Designing a minibinder for the Mycetocola head-tail adaptor protein

Target sequence: MTRRVSETADWFRFVSGGEDPHGQPIGSFAPAAPLPVLAVEEMTSTQPRTPGHDRLIRTATVYVPADSELSVHDRVSLRGRTYAVESEPRSWWHPSMGPMGMVVDLRHVQG

Starting binder: SDPEVDRLFERIKDVIDEFNARGNIEDADKFYIALPRIVMAGDATYDTMRSLLDRAQAVAAAQ

Folding the sequences together gives this model.
Amino acid sequence: MTRRVSETADWFRFVSGGEDPHGQPIGSFAPAAPLPVLAVEEMTSTQPRTPGHDRLIRTATVYVPADSELSVHDRVSLRGRTYAVESEPRSWWHPSMGPMGMVVDLRHVQG
Amino acid sequence: SDPEVDRLFERIKDVIDEFNARGNIEDADKFYIALPRIVMAGDATYDTMRSLLDRAQAVAAAQ
């Protein structure tokens, strides 16, 4: 049995309009939809000091239901911060208990 | 799968559910997050799961 939903985030699905000349996705975001969240791990790390770069890097890992439809480039607003889905969400499951959920790596979006 | 390890997994979930029921979201998150990490790394052995259960039970008893 999966854990009860502990909070609800806002999910903004990325709607692709293609790619720019550098191969970066272009597009827009669909209106917010609710995203049940089973657990959150927020992390802050310091980017190594280099000329012109001295800032905090904020990431989070969120644990969502197995039927969630998040994809890379989507955004999630959670605990007062907006994050981009950094990589393809990873399903996990237990051999005898079945699907347990998805693990989603997020990177904070400035601005 | 190993029935003893499966039983430990279920007991850990029960303690996590107890944290949620008490409103202790921080401990619920802490112990829930360990499960996918251990399972996805292929580390769900009896010893690993027993240790996790012992730690969760100790925290629950201290409340």

All structures and outcomes here are computed, with each effect judged by comparing predicted interfaces rather than by measurement.

1. Q: True or false: compared with the starting binder, I25T, P36A, R37K and A44S together change predicted binding very little. A: False; it improves. In the binder's second helix, A36 lies against target Y63 and W92 as proline did, and K37 keeps the salt bridge to target E41. T25 grazes the target, and S44, in a loop, has no lasting contact. Target W92 gains binder Y32 as a partner but loses F9 and L35. Alanine may suit the helix better than proline, though no change is isolated. This variant becomes the working design.

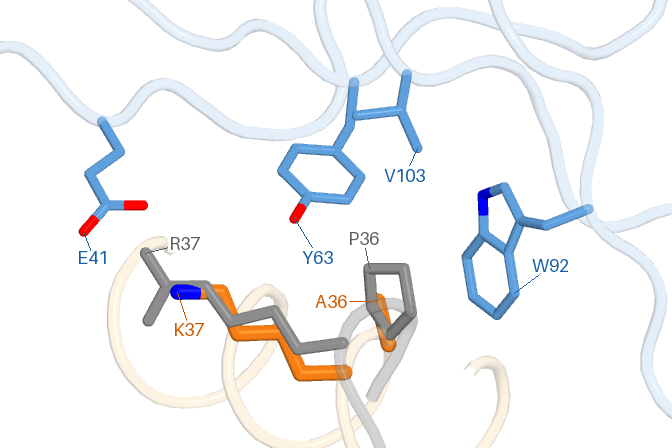
P36A and R37K near target E41, Y63 and W92, with old side chains gray, new ones orange and target residues blue. In every panel, a dashed line is a polar contact in that particular model; the description keeps to bonds found in a majority of the models.

2. Q: So if I introduce Y32F, A36N, V39I and M40W, does predicted binding go down? A: Yes, it drops sharply, and the binder can no longer be placed reliably. All four original side chains touch target W92, and binder Y32 and A36 also meet target Y63. Extra bulk may crowd this aromatic patch. The working design stays.

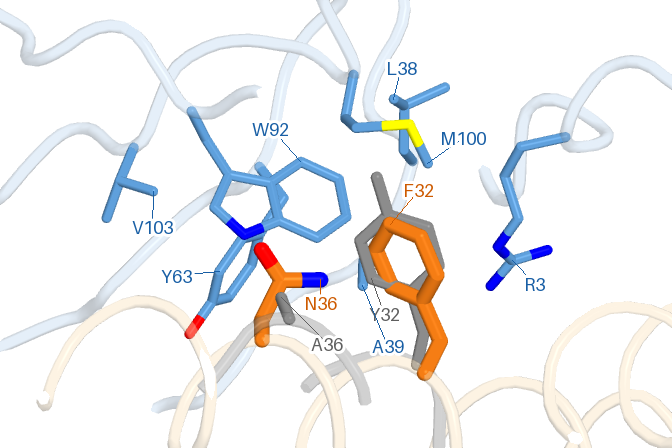
Y32F and A36N near target L38, Y63 and W92.

3. Q: Statement: D6E, K13E, A28L and D29P would impair recognition of the target. True? A: True, the model expects poorer recognition. Binder E6 keeps the hydrogen bond to target S96, E13 pairs with target R3, and L28 brushes target R4. But proline cannot make D29's salt bridge to target R79, and binder Y32 leaves target A39 and Y63. These losses may outweigh the new charge pair, and the changes are dropped.

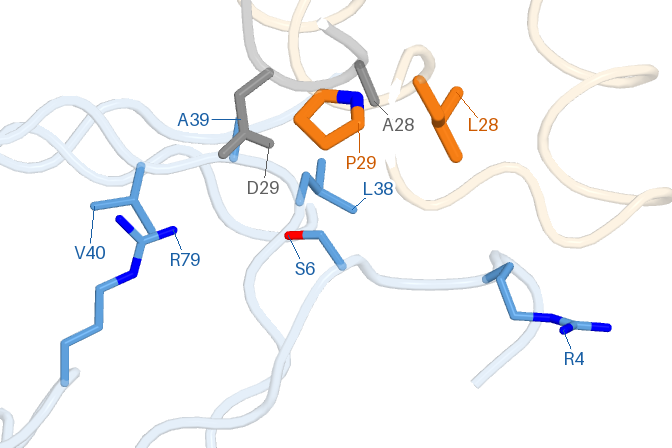
D29P and A28L near target R4, A39 and R79.

4. Q: Is F9L tolerated without loss of predicted affinity? A: No, affinity falls. From the binder's first helix, F9 touches target M1, H94, M97 and M100, whereas leucine reaches only H94 and M97. The broad ring probably covers this methionine-rich surface better, so F9 stays.

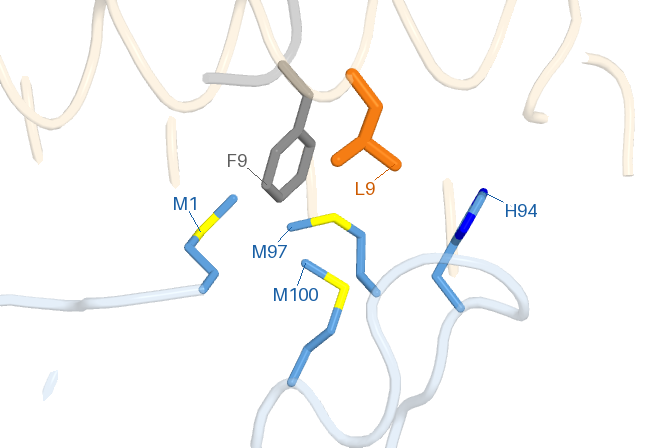
F9L beside target M1, H94, M97 and M100.

5. Q: If the variant with D6Q, I16D, T25N and I33K were made, would it lose grip on the target? A: Yes, its predicted grip would loosen greatly, with no dependable binding arrangement. In the working design, which is kept, D6 bonds to target S96 and I33 rests against target A39, E41 and Y63, while I16 and T25 hardly reach the target. Charges at the hydrophobic positions 16 and 33 could disturb the binder's fold or its interface.

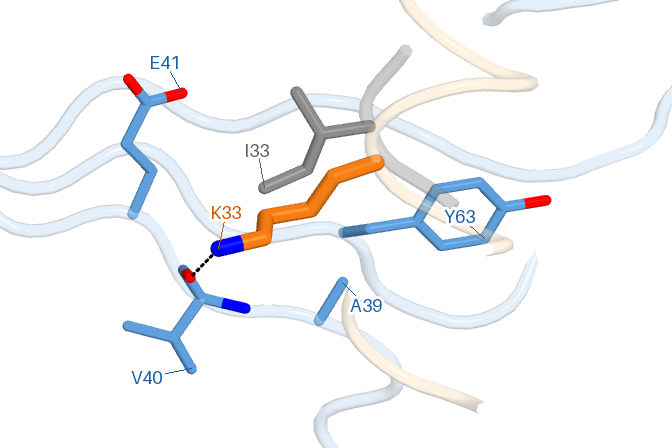
I33K near target A39, E41 and Y63.

6. Q: True or false: compared with the working design, A36L changes predicted binding very little. A: False; it deteriorates severely, and the modelled complex becomes uncertain. Binder A36 sits against target Y63 and W92. That this change alone does so much harm suggests there is little room between the helix and those rings. Alanine is retained.

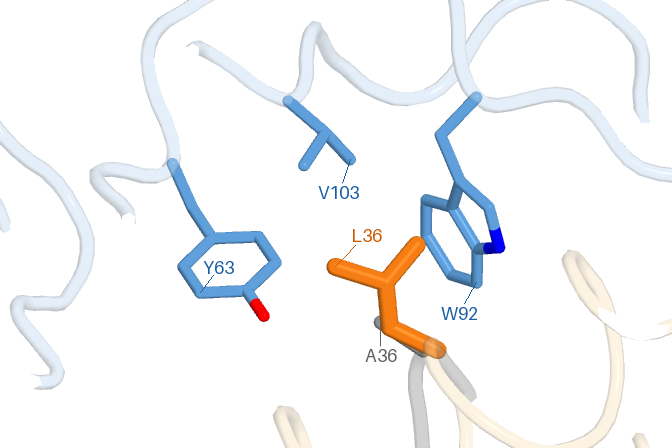
A36L beside target Y63, W92 and V103.

7. Q: So if I introduce N20F, does predicted binding go down? A: No, it holds about steady. Binder N20, in the first helix, touches target R4, and phenylalanine extends the contact to V5 and S6. This largely polar stretch may offer a ring little reward. The working design keeps N20.

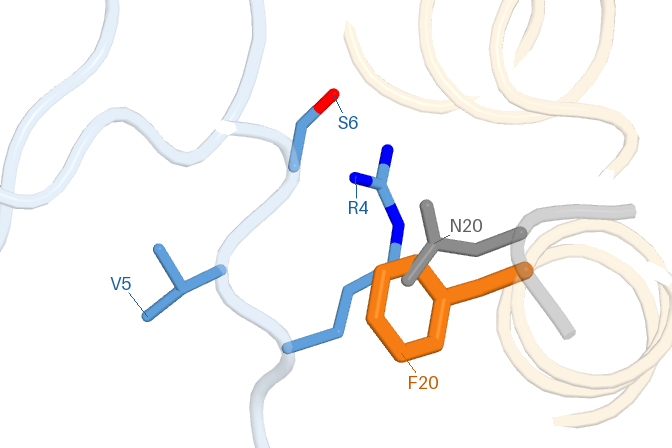
N20F beside target R4, V5 and S6.

8. Q: Statement: K13V, D29E, A36M and K37R would impair recognition of the target. True? A: True, predicted recognition would be badly impaired. Binder E29 and R37 preserve the salt bridges to target R79 and E41, but the longer E29 approaches the similarly charged target E7. V13 gives up target M1 and only skims R4, while M36 brings bulk against target Y63 and W92. Repulsion and crowding are both plausible causes, and nothing is carried forward.

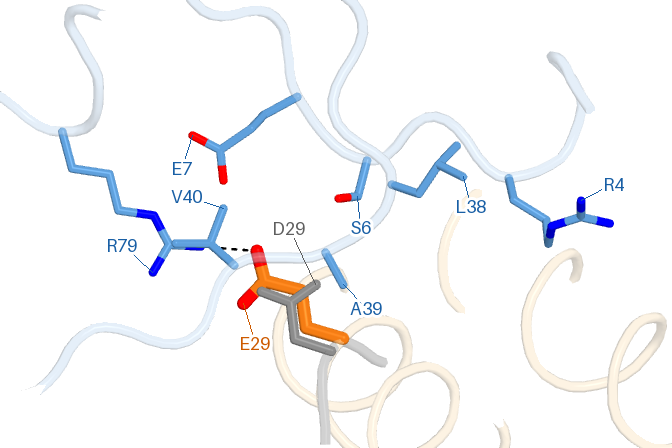
D29E near target E7, A39 and R79.

9. Q: Is the combination of F9V, A28H, Y32K and K37R tolerated without loss of predicted affinity? A: No, much affinity is lost. The binder shifts, with R37 leaving target E41 for T61, V103 and D105, and H28 meeting target R4. Of F9's partners, valine keeps only target M97, and K32 loses target L38 and W92. The new contacts apparently cannot replace two aromatic side chains, so the working design stands.

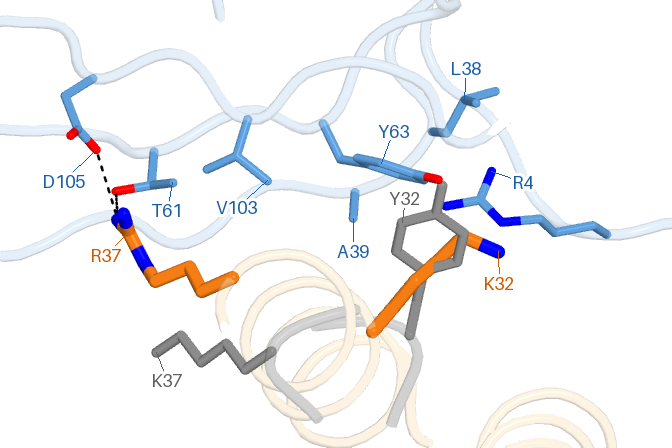
Y32K and K37R near target Y63, V103 and D105.

10. Q: If the variant with E10Q, N20S, A36L and V39W were made, would it lose grip on the target? A: Yes, its grip is expected to loosen. Binder Q10 and S20 stay against target M97 and R4. L36 now also reaches target V103, and W39 adds a hydrogen bond to the backbone of target W93, but binder D6 loses its bond to target S96. The penalty is milder than for A36L alone, so the other changes may partly compensate. None is kept.

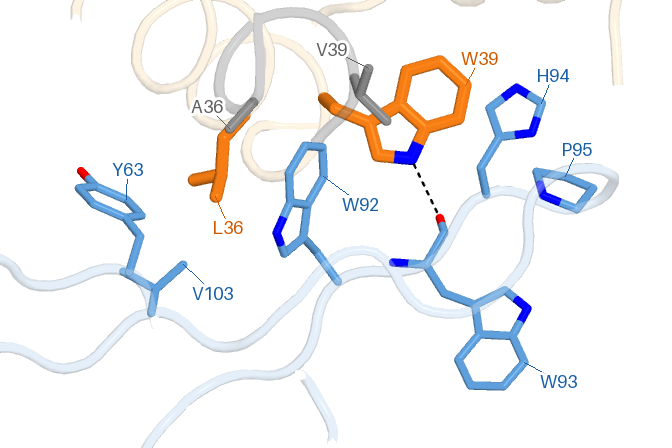
V39W and A36L near target Y63, W92, W93 and V103.

11. Q: True or false: compared with the working design, E10N, A28V, V39S and M40E change predicted binding very little. A: False; it deteriorates. Binder E40 gains a salt bridge to target R90 but lacks methionine's contact with target V103. S39 loses target H94, N10 almost lets go of target M97, and V28 makes only glancing contact. Polar groups probably cover target W92 less well than valine and methionine do. The variant is set aside.

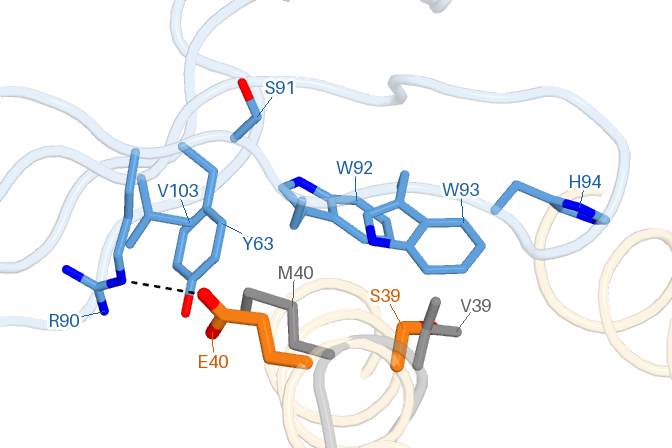
M40E and V39S near target R90, W92, H94 and V103.

12. Q: So if I introduce K13L, does predicted binding go down? A: No, it rises greatly. In the first helix, lysine touches target M1, whereas leucine lies against target R3. Binder D14 and D17 now form salt bridges with R3, and binder A21 meets target R4. Leucine plausibly supports the arginine's hydrocarbon stem while removing a repelling charge. The earlier K13E and K13V also remove that charge, but accompanying changes obscure their effects. This variant becomes the working design.

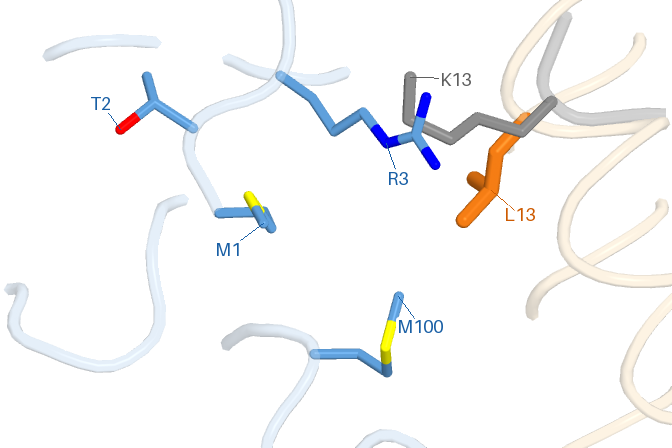
K13L near target M1, R3 and M100.

13. Q: Statement: D17E, T25Y, Y32R and I33R would impair recognition of the target. True? A: True, predicted recognition suffers heavily, and no trustworthy complex emerges. The changes alter the binder's D17 link to target R3, enlarge the peripheral T25, and replace the residues covering target A39 and Y63. Neighbouring arginines are probably poor substitutes for that hydrophobic cover. The working design is unchanged.

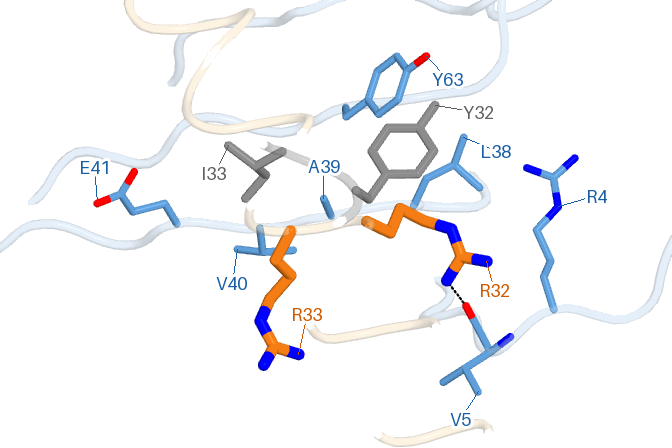
Y32R and I33R near target L38, A39, E41 and Y63.

14. Q: Is the combination of D17Q, Y32M, I33R and M40F tolerated without loss of predicted affinity? A: No, the loss is large, and the binder's position is unresolved. Glutamine cannot form D17's salt bridge to target R3, and binder Y32, I33 and M40 normally fit along target Y63, W92 and their neighbours. With both regions altered, no single change can be blamed, and all are discarded.

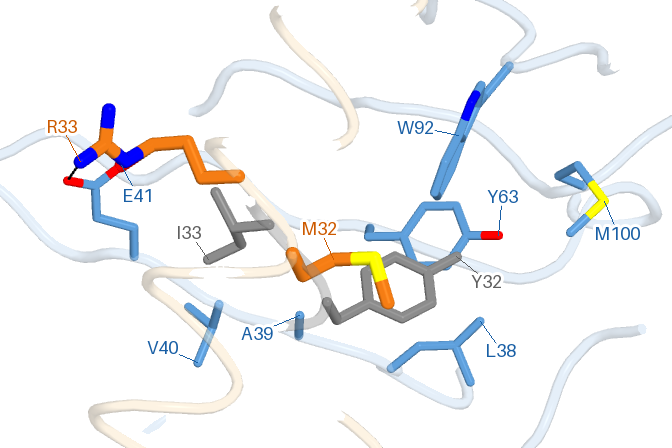
Y32M and I33R near target A39, Y63 and W92.

15. Q: If the variant with F9L, D14N, Y32R and A36Q were made, would it lose grip on the target? A: Yes, its computed grip would loosen drastically, leaving no convincing placement. F9L is already unfavorable alone, and D14N removes a charge that pairs with target R3. Binder R32 and Q36 put long polar side chains where tyrosine and alanine meet target Y63 and W92, probably adding to the damage. The working design remains.

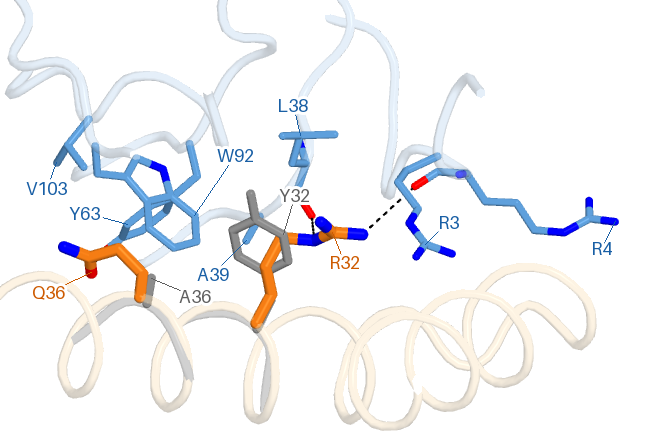
Y32R and A36Q near target L38, Y63 and W92.

16. Q: True or false: compared with the working design, I16V changes predicted binding very little. A: True. Neither side chain at this first-helix position keeps in contact with the target, and valine preserves its hydrophobic character, which may explain the indifference. I16 stays.

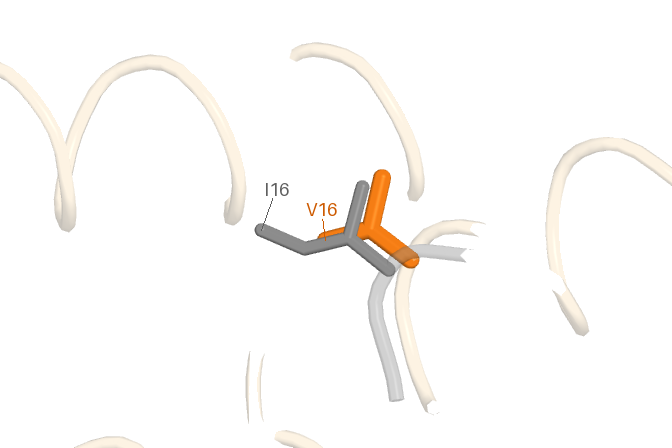
I16V, with no target residue near enough to be drawn.

The best design comes from trial 12 and carries K13L, I25T, P36A, R37K and A44S. It is predicted to bind far better than the starting binder, with a confidently modelled interface.

Final binder: SDPEVDRLFERILDVIDEFNARGNTEDADKFYIALAKIVMAGDSTYDTMRSLLDRAQAVAAAQ

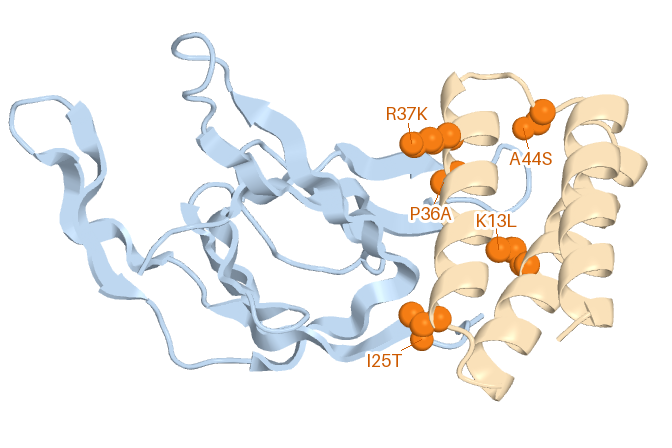
The final complex, with the target pale blue, the binder pale orange and side chains that differ from the start as orange spheres.

What does this target want from a binder? The predictions favor close hydrophobic cover over target Y63, W92 and their surroundings, supplied by binder Y32, I33, V39 and M40 around a small A36. On the binder's first helix, they favor an aromatic F9 against target H94, M97 and M100, and leucine at 13 beside target R3, with acidic D14 and D17 pairing with that arginine. The favored design also links binder D6 to target S96, D29 to target R79 and K37 to target E41.

The predictions argue against enlarging binder position 36, shrinking position 9 or returning lysine to 13. They also disfavor positive charges at 32 and 33, polar residues at 39 and 40, and replacing D29, though that evidence comes only from combined changes. Extra contact alone, as with N20F, brings no predicted gain.